# A minibinder against an Mth938-like domain-containing protein

The starting design is a helical minibinder of 79 residues that lays its first helix against an Mth938-like domain-containing protein from a Xanthomonadales bacterium. All structures and binding outcomes described here are computed; none is measured.

Target sequence: MQLVEQYSATQPPIDGIGDDWLSIGGRRWQESVMLAPERVEAWSCRQLDALDPAAFAAAIEIQPEVLLLATGTRLRFPSTALRMELQRQGLGLEVMDHRGAARTYNLLVSEGRRVVALFLIEPTDSRQ

Starting design: SESEEERRRKEKRSWRIVIVSFPVADRKGVETKDELLSALKKNFEEVGLGNNPDLYEFVDENAEEIFKAYLEFRREARQ

In silico complex, binder last:
């Protein structure tokens, strides 16, 4: 079952962030999450190395003004092959560490921009 | 007019969603049209698009064209 949080008129801001979690709308997420217009939902990607173009299908369906990928506590880049494929599909992917992505997301949301932010939150040992 | 423009935009979006799924299908060893359709629909569920009936209809209605595009993708990727 896919966990989805619905929001009424605007995207809520991120109100907390740690090394392996973020909080939005008063709810903490400890696994990868997509923040999107009117919804927040679990995101399928659990590791950067396993990231496929298919993981962006929901973003393609939403058609955001800005697409952010938060790759963790430190900036990491997805593969060249992935970046090339997304570029071929017309997706302008902005890659940041998760704190930079949170600040950028909150700024863009406060400006009324339609934003999708994909936060990669890699599981801890408790996910085995 | 608006209906036609919206239909064209939906079709283009559906194509993009299908195309970004080709690398996963190729990595899983998909060889046939029926295998491809099954793999695409499974991926839709995995990426949160499982409740999008228009997307499933698009795949069923365009199966031959999608499979031809997949074969072209594979040909190019294996050069």
């Amino acid at each position: 079952m896919q966990l989805v949080e619905q929001y009424s008129a605007t995207q809520p801001p991120i109100d907390g962030i740690g090394d392996d979690w973020l909080s939005i709308g008063g709810r903490r997420w400890q696994e990868s999450v997509m923040l999107a217009p009117e919804r927040v939902e679990a995101w399928s990607c659990r590791q950067l190395d396993a990231l496929d173009p298919a993981a962006f299908a929901a973003a393609i369906e939403i058609q955001p003004e800005v697409l952010l990928l938060a790759t963790g506590t430190r900036l990491r880049f997805p593969s060249t092959a992935l970046r090339m494929e997304l570029q071929r599909q017309g997706l302008g992917l902005e890659v940041m560490d998760h704190r930079g992505a949170a600040r950028t997301y909150n700024l863009l949301v406060s400006e009324g921009r339609r934003v999708v932010a994909l936060f990669l939150i890699e599981p801890t040992d408790s996910r085995q | 007019s608006e209906s036609e423009e919206e239909r064209r935009r939906k079709e283009k979006r559906s194509w993009r969603i299908v195309i970004v799924s080709f690398p996963v299908a190729d990595r899983k060893g998909v060889e046939t049209k029926d295998e491809l359709l099954s793999a695409l629909k499974k991926n839709f569920e995995e990426v949160g698009l499982g409740n999008n009936p228009d997307l499933y209809e698009f795949v069923d209605e365009n199966a031959e064209e999608i499979f031809k595009a997949y074969l072209e993708f594979r040909r190019e990727a294996r050069q």

The binder's Arg13, Arg16, Ile17 and Val20 gather around the target's Ile60, giving the interface a hydrophobic centre. Polar contacts surround it: Arg13 hydrogen-bonds to target Gln63, Arg16 hydrogen-bonds to the backbone of target Gln89, and binder Arg27 forms a salt bridge with target Asp52. From a loop, the binder's Leu49 rests on the target's Ala57, Ala58 and Glu61.

## 1. R16E+I17P+N52D

The short version for R16E+I17P+N52D: worse predicted binding than the starting design. The binder's Arg16 and Ile17 both cover target Ile60, while its Asn52 only grazes target Glu61. Glutamate reverses the charge at position 16, and proline removes a backbone hydrogen-bond donor within the main binding helix. Either could be harmful, but the variant has no reliable placement, and the three effects cannot be separated.

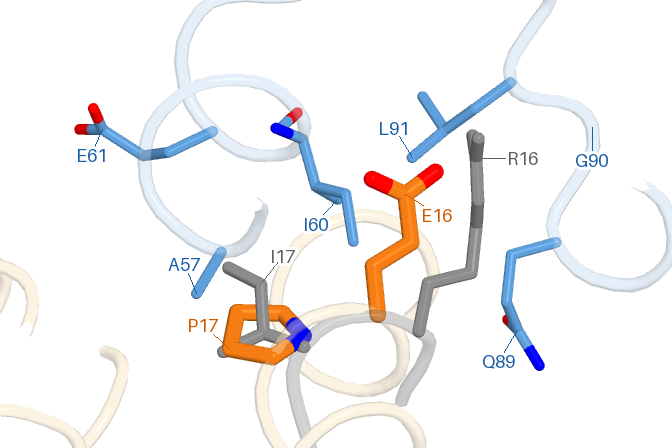
R16E and I17P laid onto the earlier pose near target Ile60, Glu61 and Gln89, with old side chains gray, new ones orange and target residues blue. Each close-up shows one of several predicted models, with close polar atoms joined by dashes; the text goes by what most predictions agree on, which may be fewer bonds.

## 2. N43T

Introduced into the starting design, N43T produces a predicted gain in binding and is carried forward. Asn43, in the binder's second helix, has no lasting contact with the target, and threonine just brushes target Ala54. Nearby, binder Val47 comes to rest on target Ala57. The small branched side chain may help the second helix settle against the target.

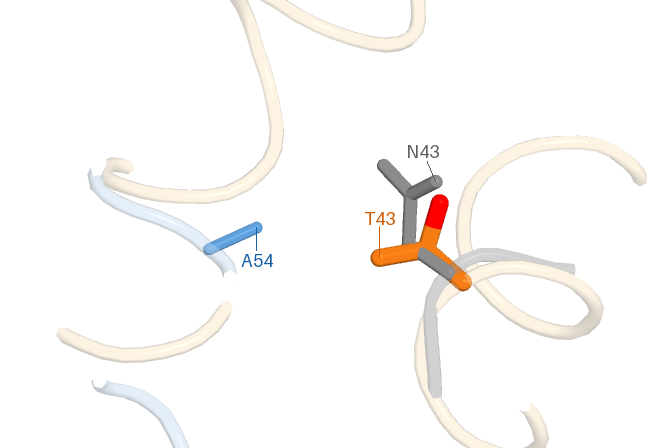
N43T beside target Ala54.

## 3. V20I

Carrying V20I, the binder is predicted to bind worse than the best design so far. Its Val20 sits among target Pro53, Ala54, Ile60 and Gln89, close enough for a hydrogen bond between its backbone and that of Ala54. Isoleucine adds only one carbon, yet the binding arrangement becomes uncertain, which suggests there is little spare room.

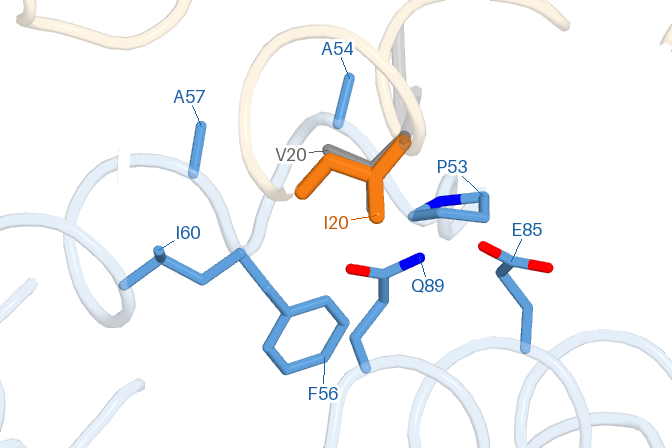
V20I among target Pro53, Ala54, Ala57, Ile60 and Gln89.

## 4. V20T

With V20T, the binder is expected to bind the target far less avidly. Threonine has nearly the shape of valine, but would present a hydroxyl in place of a methyl to target Pro53, Ala54 and Ile60. No dependable complex emerges, plausibly because burying that hydroxyl is costly. Together with V20I, this suggests that both size and nonpolar character matter, and Val20 stays.

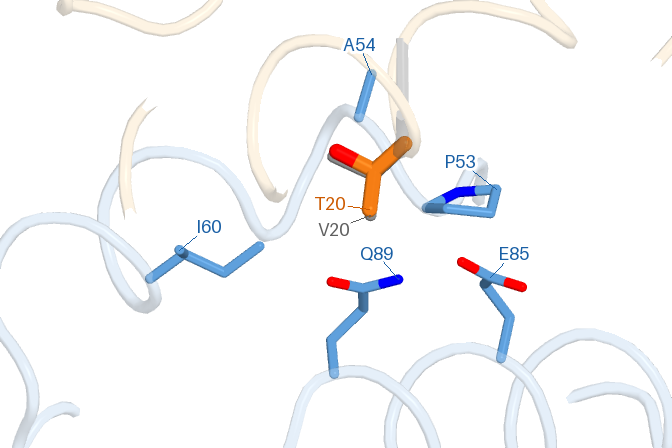
V20T laid onto the earlier pose near target Pro53, Ala54 and Ile60.

## 5. N52G

When N52G is modelled, the complex is greatly destabilized, and the change is dropped. The binder's Asn52 makes only glancing contact with target Glu61, too little to explain the result. Glycine may loosen the loop that also carries binder Leu49, although the variant's placement is too uncertain to show this.

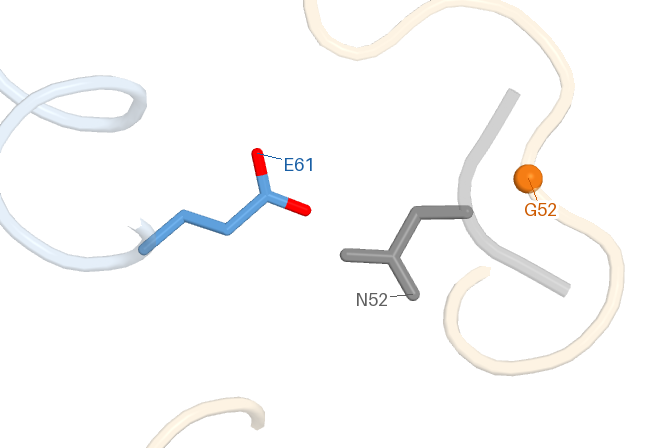
N52G near target Glu61.

## 6. R16E+I19F+V47P

For R16E+I19F+V47P, the prediction is far worse binding. In the best design so far, binder Arg16 lies against target Ile60 and Gln89, Ile19 skims target Glu85 and Gln89, and Val47 covers target Ala54 and Ala57. The variant combines a charge reversal, a bulky ring and a proline in the second helix. It finds no clear seat on the target, and no single change can be blamed.

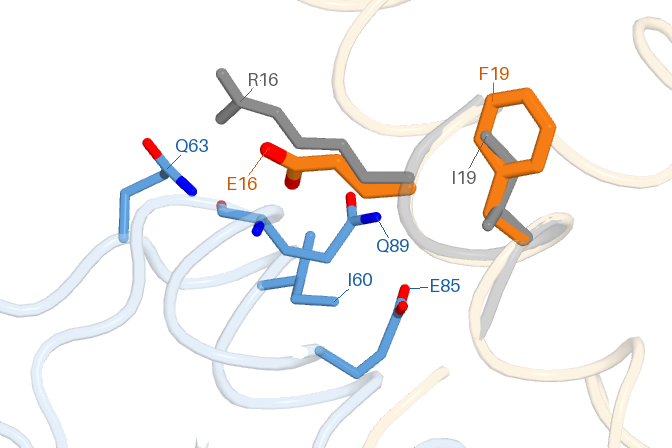
R16E and I19F laid onto the earlier pose near target Ile60, Glu85 and Gln89.

## 7. E46D

Introduced into the best design so far, E46D produces essentially no net change in predicted binding and is not kept. Both acidic side chains only brush target Ser44, as suits a position at the rim. Binder Val47 loses its contact with target Ala57 at no evident cost, so that contact appears dispensable.

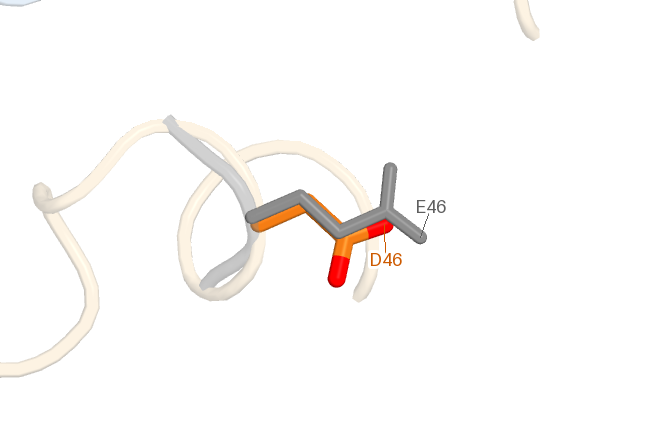
E46D, with no target residue near enough to be drawn.

## 8. R13Q

Carrying R13Q, the binder is computed to bind worse, so Arg13 remains. This arginine lies along target Glu61 and Gln63, where its positive charge complements the glutamate. Glutamine is shorter and neutral, and the loss of reach or charge may explain why the binder can no longer be placed reliably.

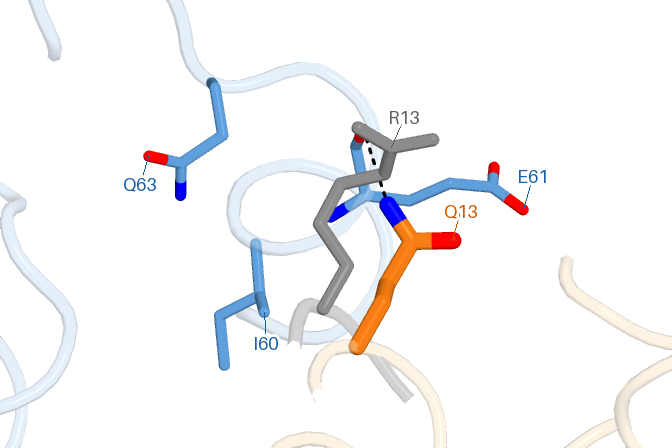
R13Q beside target Ile60, Glu61 and Gln63.

## 9. P23S

With P23S, the binder is predicted to bind more avidly, and the change joins N43T. Its Pro23 scarcely meets target Pro53, whereas serine hydrogen-bonds to target Asp52. Target Ala57 also gains a contact with binder Val20 while losing one with Val47. The benefit may come from the new hydrogen bond, from relieving the first helix of a proline, or from both.

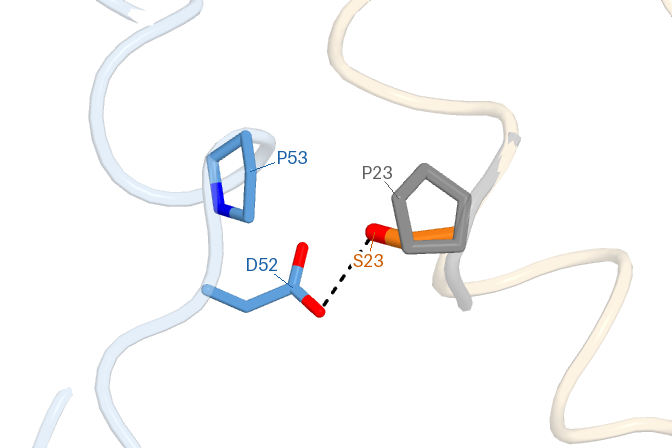
P23S beside target Asp52 and Pro53.

## 10. I19D+R27H+L49E

When I19D+R27H+L49E is modelled, the complex is severely destabilized. Aspartate at binder position 19 would bring negative charge near target Glu85. Histidine, shorter and mostly neutral, is a poor substitute in the salt bridge to target Asp52. Glutamate would put a carboxylate where Leu49 covers target Ala57, Ala58 and Glu61. Each is a plausible liability, but their shares are unknown and no trustworthy pose results.

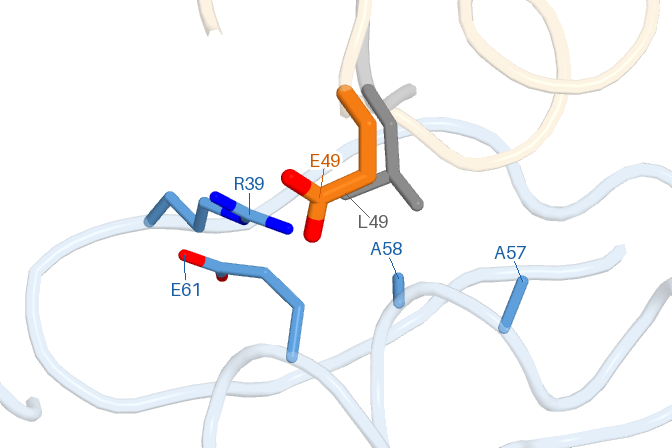
L49E laid onto the earlier pose near target Arg39, Ala57, Ala58 and Glu61.

## 11. R16K

The short version for R16K: better predicted binding, and the change is kept. Like arginine, the binder's lysine lies on target Ile60 and Gln89 and hydrogen-bonds to the Gln89 backbone. Both offer a hydrocarbon stem with a positive tip, which suits a nonpolar surface beside a carbonyl. The contacts do not explain lysine's advantage.

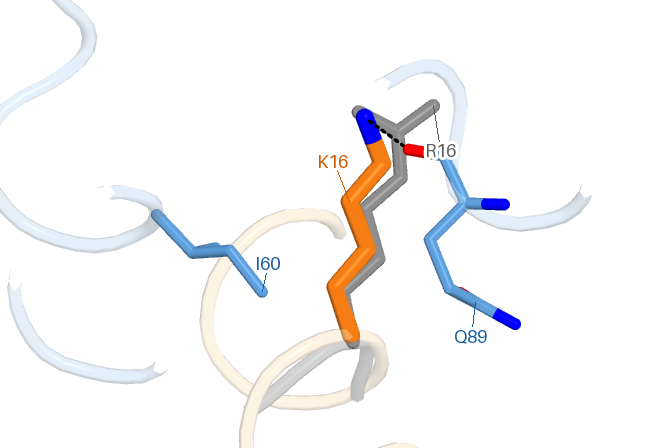
R16K against target Ile60 and Gln89.

## 12. K68A

Introduced into the best design so far, K68A leaves predicted binding about the same and is not retained. Position 68 is in the binder's third helix, where neither residue steadily touches the target. Binder Ile17 picks up a contact with target Ala57, without apparent benefit.

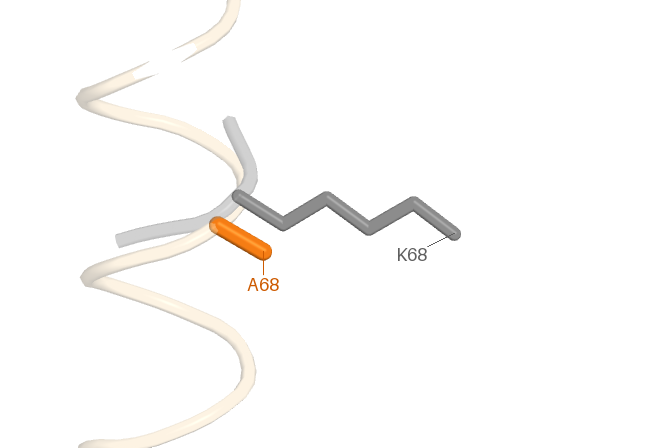
K68A, with no target residue close enough to show.

## 13. E64D

Carrying E64D, the binder is expected to bind much like the best design so far, and Glu64 stays. This change also falls in the third helix. It preserves the charge, and neither side chain engages the target, so there is probably little to gain or lose.

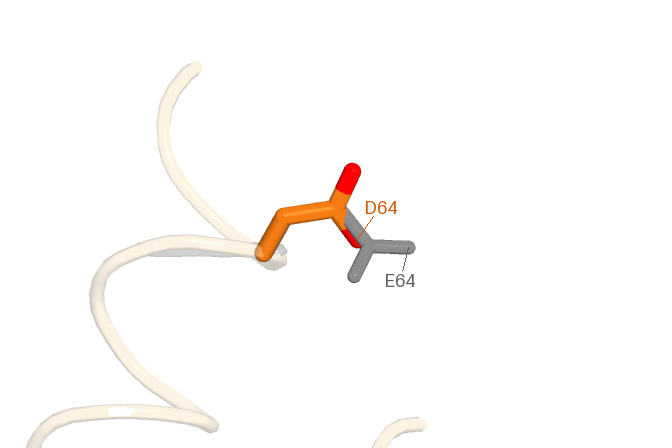
E64D, with no target residue within drawing range.

## 14. L49F

With L49F, the binder is predicted to bind far less avidly. Its Leu49 fits against target Ala57, Ala58 and Glu61, where the small alanines allow a close approach to the helix. Phenylalanine is also hydrophobic, but leaves the complex poorly defined. Its larger, rigid ring probably cannot fit as leucine does, and Leu49 is retained.

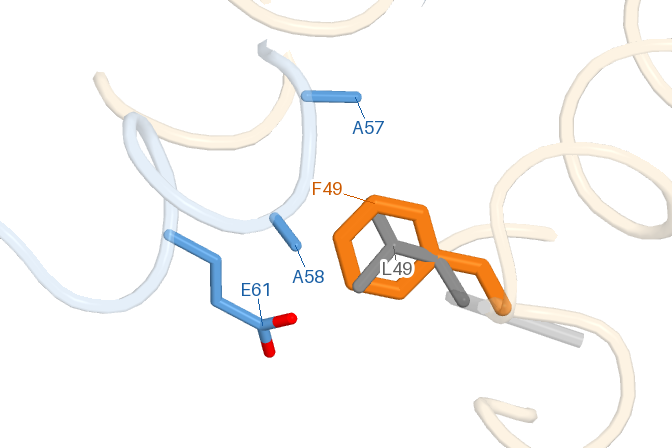
L49F beside target Ala57, Ala58 and Glu61.

## 15. I19N+R27K+E76R

When I19N+R27K+E76R is modelled, the complex is stabilized, and all three changes are carried forward. Where binder Ile19 simply rests on target Gln89, asparagine keeps the contact and adds a hydrogen bond. Lys27 preserves the salt bridge to target Asp52, and binder Arg13 regains a hydrogen bond to target Gln63. Position 76, in the third helix, has no steady contact before or after. The pairing of amides at position 19 is an attractive explanation, but no variant isolates it.

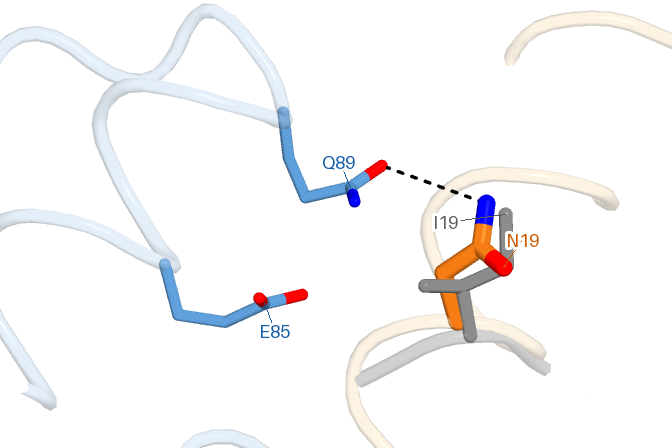
I19N near target Glu85 and Gln89.

## 16. K16R+E46A+L49A

For K16R+E46A+L49A, the prediction is far worse binding, and none of the changes is kept. K16R undoes an earlier gain beside target Ile60 and Gln89, E46A trims a side chain that only grazes target Ser44, and L49A removes most of the one covering target Ala57, Ala58 and Glu61. No reliable pose remains. Losing the leucine may matter considerably, though the effects are confounded.

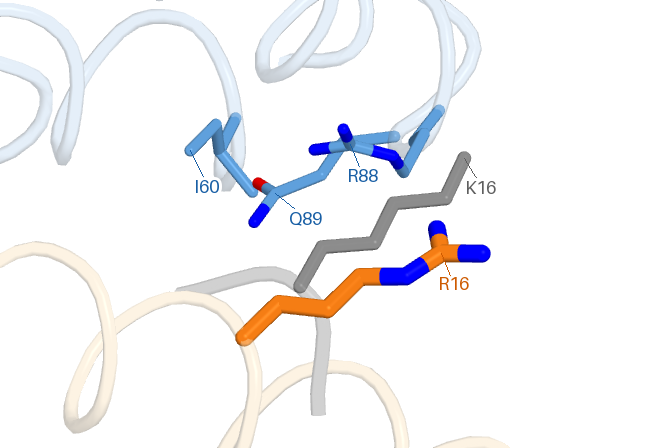
K16R near target Ile60, Arg88 and Gln89.

## The final design and what the target wants

The best design overall is variant 15, which carries R16K+I19N+P23S+R27K+N43T+E76R. Its predicted binding is far better than that of the starting design, and its interface is modelled with confidence.

Final design: SESEEERRRKEKRSWKIVNVSFSVADKKGVETKDELLSALKKTFEEVGLGNNPDLYEFVDENAEEIFKAYLEFRRRARQ

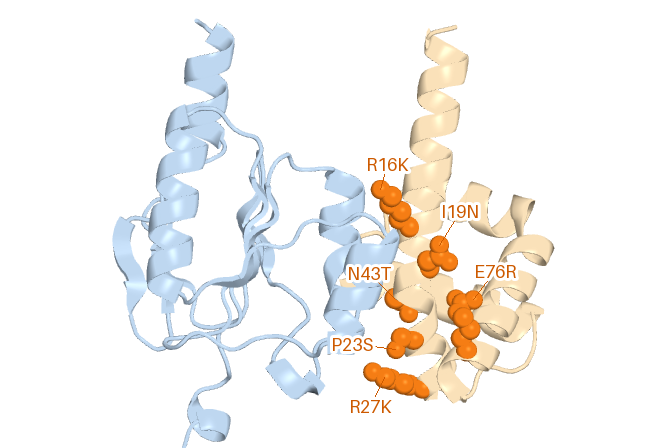
The final complex, with the target pale blue, the binder pale orange and side chains that differ from the start as orange spheres.

The predictions favor a closely fitted nonpolar centre. The binder's Ile17 covers target Ile60 and Glu61, its Val20 meets target Pro53, Ala54, Ala57 and Ile60, and its Leu49 lies over target Ala57, Ala58 and Glu61. Valine at 20 and leucine at 49 are preferred even to larger hydrophobic residues.

Around this centre, they favor long, positive side chains on the binder: arginine at 13 for target Glu61 and Gln63, lysine at 16 for target Ile60 and the Gln89 backbone, and lysine or arginine at 27 for target Asp52. Short polar residues complete the final interface, with binder Ser23 bonding to target Asp52, Asn19 to target Gln89, and Asn52 to target Glu61. Threonine is favored at binder position 43 despite little direct contact, while the single changes at 46, 64 and 68 make little difference.

The predictions argue against extra bulk at binder positions 20 and 49, a hydroxyl at 20, glutamine at 13 and glycine at 52. Prolines in the contacting helices and acidic residues at 16, 19 or 49 also look unfavorable, although that evidence comes only from combined changes.